# A helical minibinder against an ABC transporter ATP-binding protein

The starting design was a 66-residue minibinder that laid its first helix across a largely hydrophobic surface of the target, an ABC transporter ATP-binding protein from Peptostreptococcaceae. Every structure and binding outcome here was computed rather than measured.

Target sequence: MDKIIEIKNMSFKYDKDYILKDINLDVFRGDFVGIIGPNGTGKSTLLKLILGQLKPNSGSLNLFGSPAWSCKKTGRVGYVAQVGLSRGMDFPATVGEIVMLNMYKEVGLFKFPKKEHREAVKKALDTVGMLDYINKSFSDLSGGQQQRVIIAKAIVNQPEVLILDEPTSGIDHQSEEILYQLLDRLNQEYNITILMISHDLKKIKEHSNKLIELDTFEKEAN

Starting binder: HLSKEKQYVLRIAELFIYQGANHGKITKEEKDKALDYALKVVETKTVEEADKAFLKLLKAIFGDRQ

In silico complex, binder last:
């Protein structure tokens, strides 16, 4: 199996106190990794380190075989933030426009929209069951529908890894079930490696094949 | 008088500029100036030149995150 993320004896601090200390984690292609722990244990900080937005103070953190902060990630990583930009957007955007934004940013220089980009948007929306809404205003969707569109945005470039920060926060239970079924399909049918922060221990344990609990660094997910 | 391609490129740039303001990356005043700049670019430049200018603008707003 191919090792996509490798973290060895990694520690990080913003200031004088470590937020993450002696973290070890191996993520293989096709894994569904759950990241759990109390608030303030560095779960979101760990995702920022993997995304290369932060540099560890010690140890190593490799993504695709290179240090994450210097790794070229264009189109290979999809990210779903806990509080999406789209929820505070005053400028009305259609569902299709939201998804298209990630193609322009993730695939490099993009001179103007072409048929192939429009087809990629449609495919991503179809994958999440939102194709029929492509011309609808994003702000008119339910929270669960909005979250599926955000996932479509994150997968439009066909990433190898999908990273999600509490993606079920703020959606109802039925929408949460639909979301987990979608994530299972992305992982199992589309072979996307998933890293997910969740506070719902029961659900994340049911869907993940590896679990990492922060605040108890000696415990290793299986 | 803007071509369909220029209208689309402008729309995408506007959505990103608005996103930057909504996320606190730029002030409301900086947003208004960026929107005016984007319009000037598509009115005076080719689609290719506008695309390059907008990538530079968005890099300035959001930084280099990749």
């Amino acid at each position: 199996m191919d090792k996509i993320i490798e973290i060895k004896n990694m520690s990080f601090k913003y200031d004088k106190d470590y937020i993450l200390k002696d973290i070890n984690l191996d993520v293989f292609r096709g894994d569904f990794v759950g990241i759990i722990g109390p608030n303030g244990t560095g779960k979101s900080t760990l995702l920022k380190l993997i995304l290369g937005q932060l540099k560890p103070n010690s140890g190593s953190l490799n993504l695709f075989g290179s240090p994450a902060w210097s790794c070229k990630k264009t189109g290979r990583v999809g990210y779903v933030a806990q509080v999406g930009l789209s929820r505070g957007m005053d400028f009305p955007a259609t569902v299709g426009e939201i998804v298209m934004l990630n193609m322009y940013k993730e695939v490099g220089l993009f001179k103007f929209p072409k048929k192939e980009h429009r087809e990629a948007v449609k495919k991503a929306l179809d994958t999440v069951g939102m194709l029929d809404y492509i011309n609808k205003s994003f702000s008119d969707l339910s929270g669960g529908q909005q979250q599926r569109v955000i996932i479509a945005k994150a997968i439009v470039n066909q990433p190898e890894v999908l990273i999600l920060d509490e993606p079920t926060s703020g959606i109802d239970h039925q929408s949460e079930e639909i979301l987990y079924q979608l994530l299972d399909r992305l992982n199992q049918e589309y072979n996307i490696t998933i890293l997910m922060i969740s506070h719902d221990l029961k659900k994340i344990k049911e869907h993940s094949n590896k679990l990492i609990e922060l605040d108890t660094f000696e415990k290793e997910a299986n | 008088h803007l071509s369909k391609e220029k209208q689309y490129v402008l729309r995408i740039a506007e959505l990103f500029i608005y996103q930057g303001a909504n996320h606190g990356k730029i002030t409301k005043e900086e947003k208004d100036k960026a929107l005016d700049y984007a319009l000037k670019v598509v009115e005076t430049k080719t689609v290719e030149e506008a695309d390059k200018a907008f990538l530079k603008l968005l890099k300035a707003i959001f930084g280099d995150r990749q």

Along that helix, binder E5, Y8, I12 and F16 lay against a patch formed by target L101, Y104, F112 and P113. Binder R11 and L15 met target E97, while binder Y18, Q19 and N22 reached the target's stretch from L85 to F91. From the third helix, D51 and L55 touched target F110 and L109, respectively.

## The F91 patch and neighbouring E97

The first variant, N to F at position 22, had higher predicted affinity than the starting design. The asparagine had hydrogen-bonded to the backbone of target L85, whereas the phenylalanine packed against target S86, F91 and F138. Covering those aromatics was probably worth more than the lost bond, although the binder also shifted and rearranged other contacts. This became the current lead.

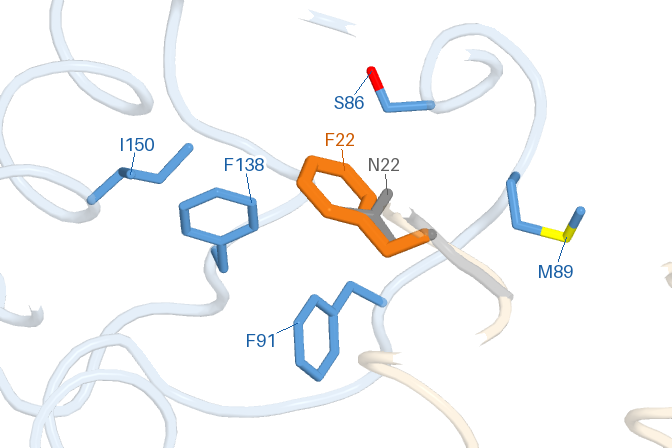
N to F at position 22 near target S86, F91 and F138, with the old binder overlaid on the new pose, the old side chain gray, the new orange and target residues blue. Here and below, any dashes link polar atoms that lie close in one sampled model; the text follows the consensus of the predictions, so the two can differ.

The substitution R to Y at position 11 was predicted to be strongly affinity-reducing. The arginine had formed a salt bridge with target E97 and a hydrogen bond to the backbone of target P92. With tyrosine, the binder could not be placed reliably, which suggested that these polar interactions anchored the helix.

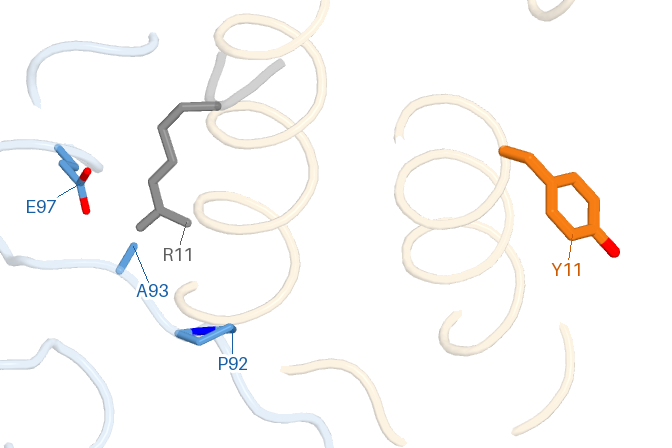
R to Y at position 11, overlaid on the earlier pose, with target P92, A93 and E97.

Against the current lead, a variant combining F to G at position 22 with E to I at position 48 was predicted to be the weaker binder. Glycine gave up the aromatic packing and only grazed the target around L85. Position 48 had no stable contact either way, so the missing ring, perhaps with glycine's poor helix propensity, was the likelier cause.

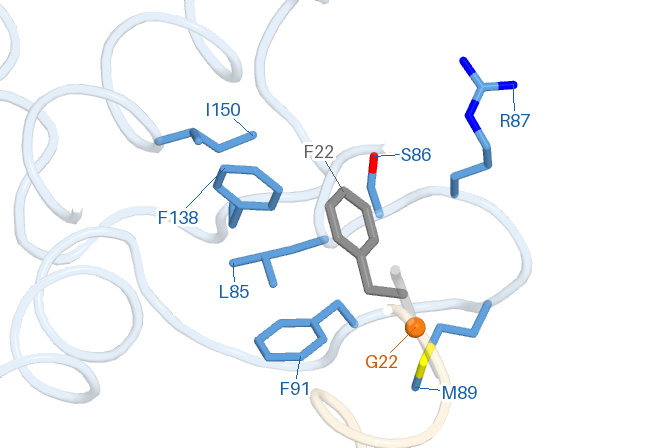
F to G at position 22, with target L85, S86, F91 and F138.

Predicted affinity decreased from that of the current lead following Y to E at position 18. Both side chains rested against target F91 and P92, but an aromatic ring presumably suited those nonpolar partners better than a carboxylate, which is costly to remove from water.

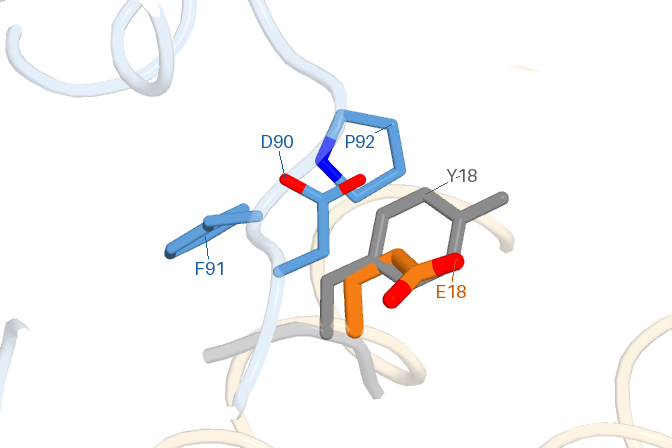
Y to E at position 18, with target D90, F91 and P92.

With R to A at position 11 and E to Y at position 48 in place, the binder was predicted to underperform the current lead by a wide margin. No dependable pose emerged. Alanine could not replace the arginine's bonds to target E97 and P92, a plausible cause given the earlier result at position 11, though position 48 may have contributed.

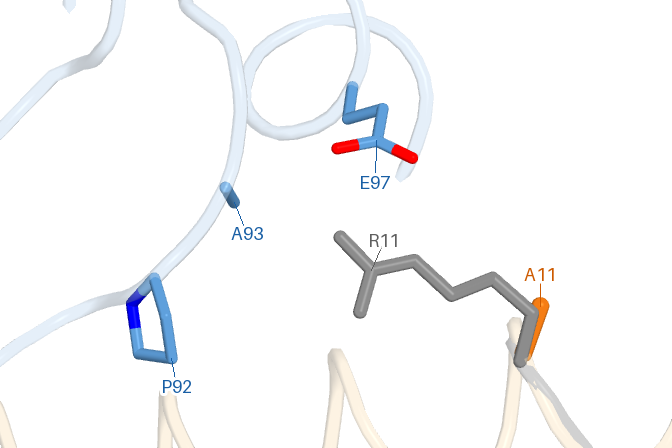
R to A at position 11, overlaid on the earlier pose, with target P92, A93 and E97.

The variant with F to Y at position 22 had computed affinity similar to the current lead's. Tyrosine lost contact with target S86 but still lay against F91 and F138, suggesting that the ring mattered most. The lead kept phenylalanine.

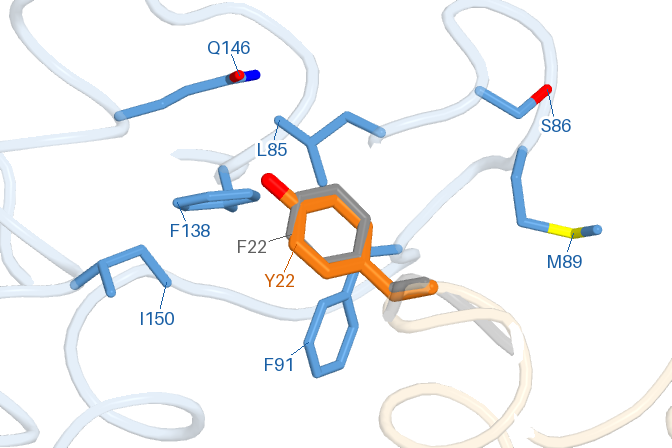
F to Y at position 22, with target S86, F91 and F138.

## The F110 loop and the K153 flank

Together, Y to W at position 8 and D to K at position 51 were predicted to be affinity-enhancing. Tryptophan retained the packing against target Y104, F112 and P113 and the hydrogen bond to the K111 backbone. It gave up a hydrogen bond to target Y104 and packing against K111, but gained a bond to the F110 backbone. Binder position 51 touched target F110 before and after. The larger ring may have fitted this loop better, but neither substitution was tried alone. Both were carried forward.

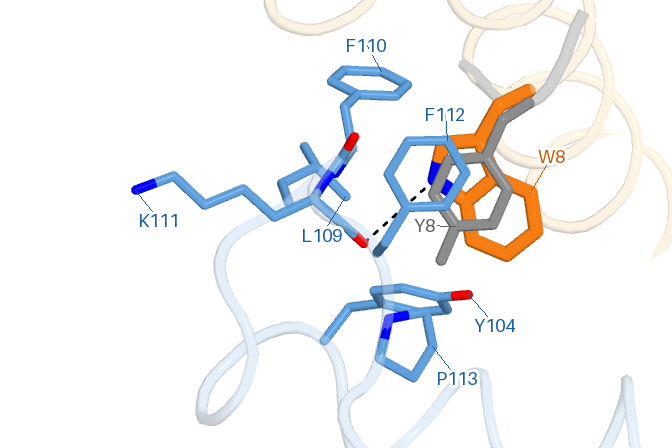
Y to W at position 8, with target Y104 and the loop from L109 to P113.

A variant pairing A to L at position 13 with Q to I at position 19 was expected to bind far more weakly than the current lead. The alanine had only brushed target F110, while the glutamine had contacted target F91 and L101 and hydrogen-bonded to K153. Isoleucine could not make that bond, and leucine may have crowded its surroundings, but the variant had no reliable pose in which to check either idea.

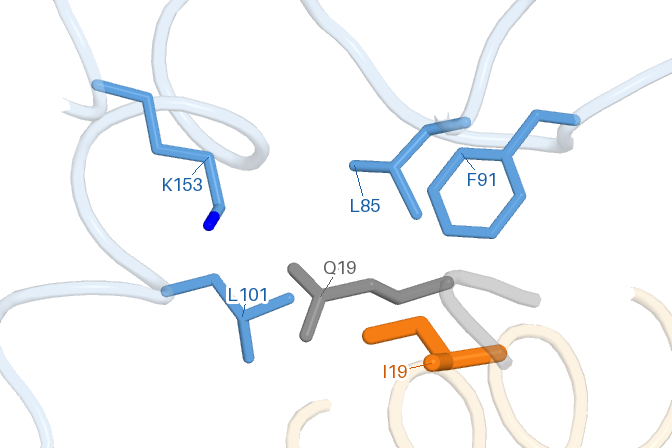
Q to I at position 19, with target F91, L101 and K153.

Relative to the current lead, modelled affinity increased following H to E at position 23. The histidine had skimmed target A81, V83, S86 and K153, and the glutamate made only glancing contact with K153. Packing did not explain the gain, though longer-range attraction to that lysine might. This variant became the current lead.

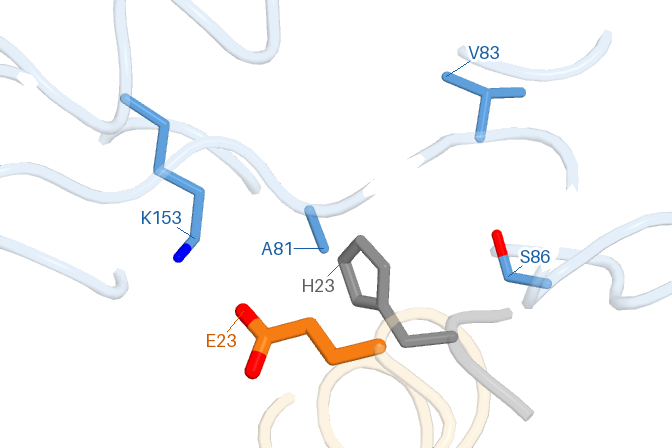
H to E at position 23, with target A81, V83, S86 and K153.

## The binder's tail and the middle of its first helix

With R to K at position 65, the binder matched the current lead in predicted affinity. The arginine, in the C-terminal tail, had leaned on target Q53, while the lysine found no lasting partner. That peripheral contact apparently counted for little, and the lead was unchanged.

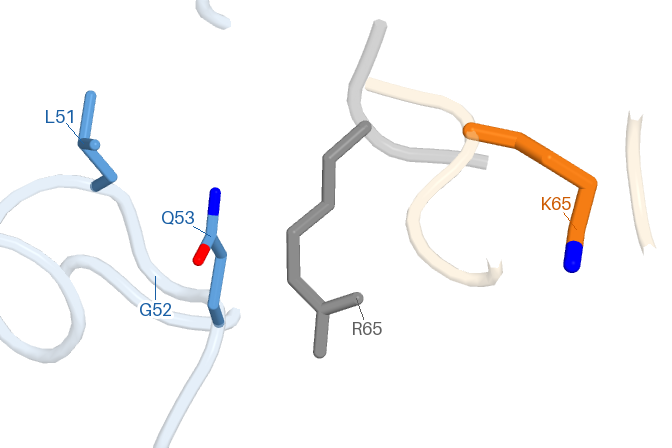
R to K at position 65, with target L51, G52 and Q53.

Predicted affinity for the variant with I to V at position 12 was similar to the current lead's. The smaller side chain still reached target Y104 and F110. Binder W8 lost its hydrogen bond to the target's F110 backbone, so that bond seemed dispensable. Isoleucine was retained.

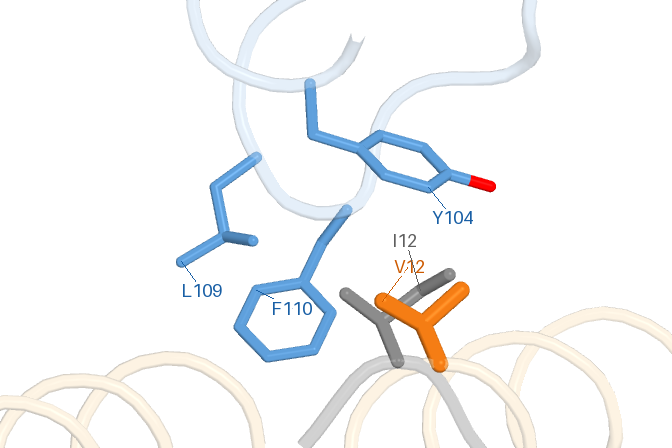
I to V at position 12, with target Y104, L109 and F110.

The substitution L to E at position 15 was computed to be sharply affinity-reducing. Like the leucine, the glutamate sat against target E97 and L101, but it brought a negative charge close to E97. Repulsion, together with the loss of a hydrophobic side chain in the middle of the interface, probably explained the drop.

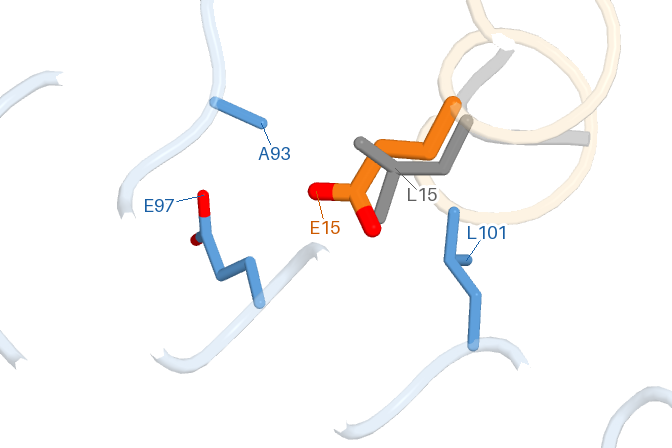
L to E at position 15, with target A93, E97 and L101.

Compared with the current lead, the variant with I to F at position 12 was predicted to be the weaker binder. Phenylalanine kept the contacts with target Y104 and F110 and added L109. Nearby, binder W8 now rested on target F110 but lost its backbone bond there and its contact with P113. Since the valine variant had lost the same bond harmlessly, crowding that drew W8 off target P113 seemed the better explanation.

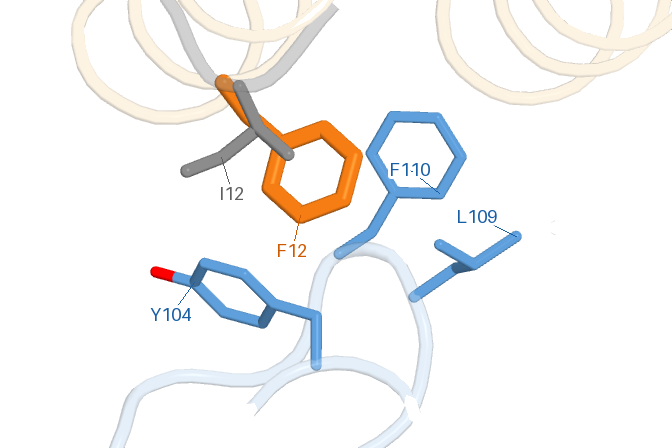
I to F at position 12, with target Y104, L109 and F110.

## The M89 edge and the binder's third helix

Following Q to D at position 19 and A to Y at position 21, predicted affinity fell below the current lead's. Aspartate formed a salt bridge with target K153 and stayed against L101, but lost F91. Tyrosine exchanged the alanine's contact with target M89 for R87, which also hydrogen-bonded to the binder's backbone. Elsewhere, binder K28 left target M89 and binder W8 left target Y104. The new polar bonds may not have repaid the lost packing, though the two substitutions could not be judged separately.

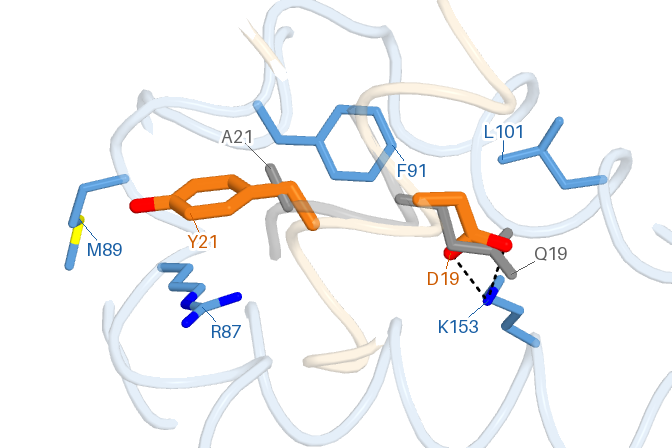
Q to D at position 19 and A to Y at position 21, with target R87, M89, F91, L101 and K153.

With F to D at position 54 in place, the binder was predicted to match the current lead. Both residues touched target F110 from the third helix, so this contact apparently did not need an aromatic ring. The substitution was not carried forward.

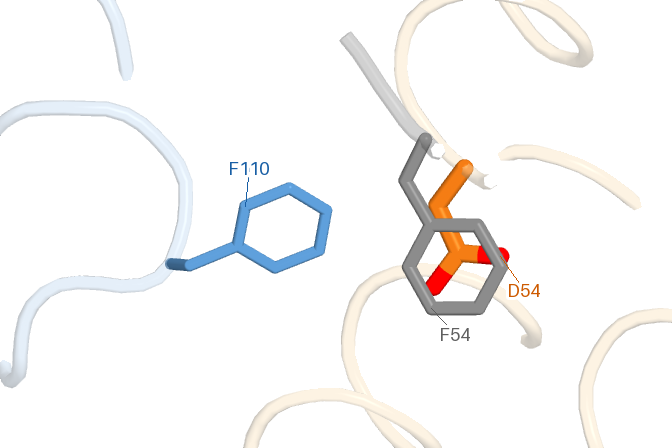
F to D at position 54, with target F110.

## The interface as a whole

The best design overall carried Y to W at position 8, N to F at position 22, H to E at position 23 and D to K at position 51. It was predicted to bind far better than the starting design, with a confidently modelled interface.

Final binder: HLSKEKQWVLRIAELFIYQGAFEGKITKEEKDKALDYALKVVETKTVEEAKKAFLKLLKAIFGDRQ

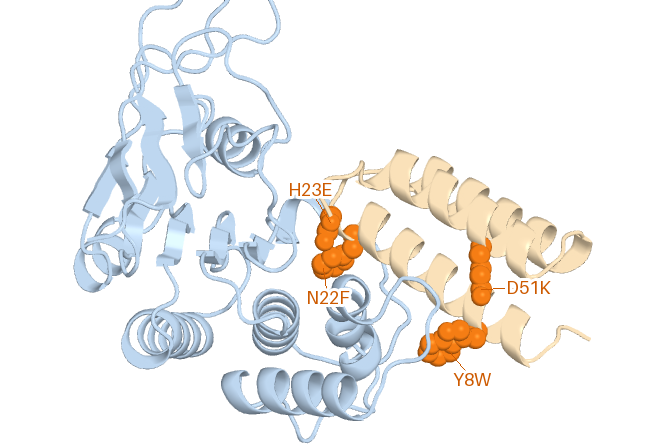
The final complex, with the target pale blue, the binder pale orange and side chains that differ from the start as orange spheres.

The predictions favored a helix with aromatic rings at both ends of its binding face: F or Y at position 22 against target F91 and F138, Y at 18 over target F91 and P92, and W at 8 against the target's F110 loop, though W was only tested alongside K at 51. Between them, they favored arginine at 11 to pair with target E97, leucine at 15, and a compact I or V at 12. Near target K153, they preferred glutamate at 23 and, less certainly, glutamine at 19.

Binder positions 54 and 65 tolerated the changes tried. The predictions argued most strongly against replacing binder R11 or putting an acid at 15, and also against an acid at 18, a bulky ring at 12 or the loss of the ring at 22.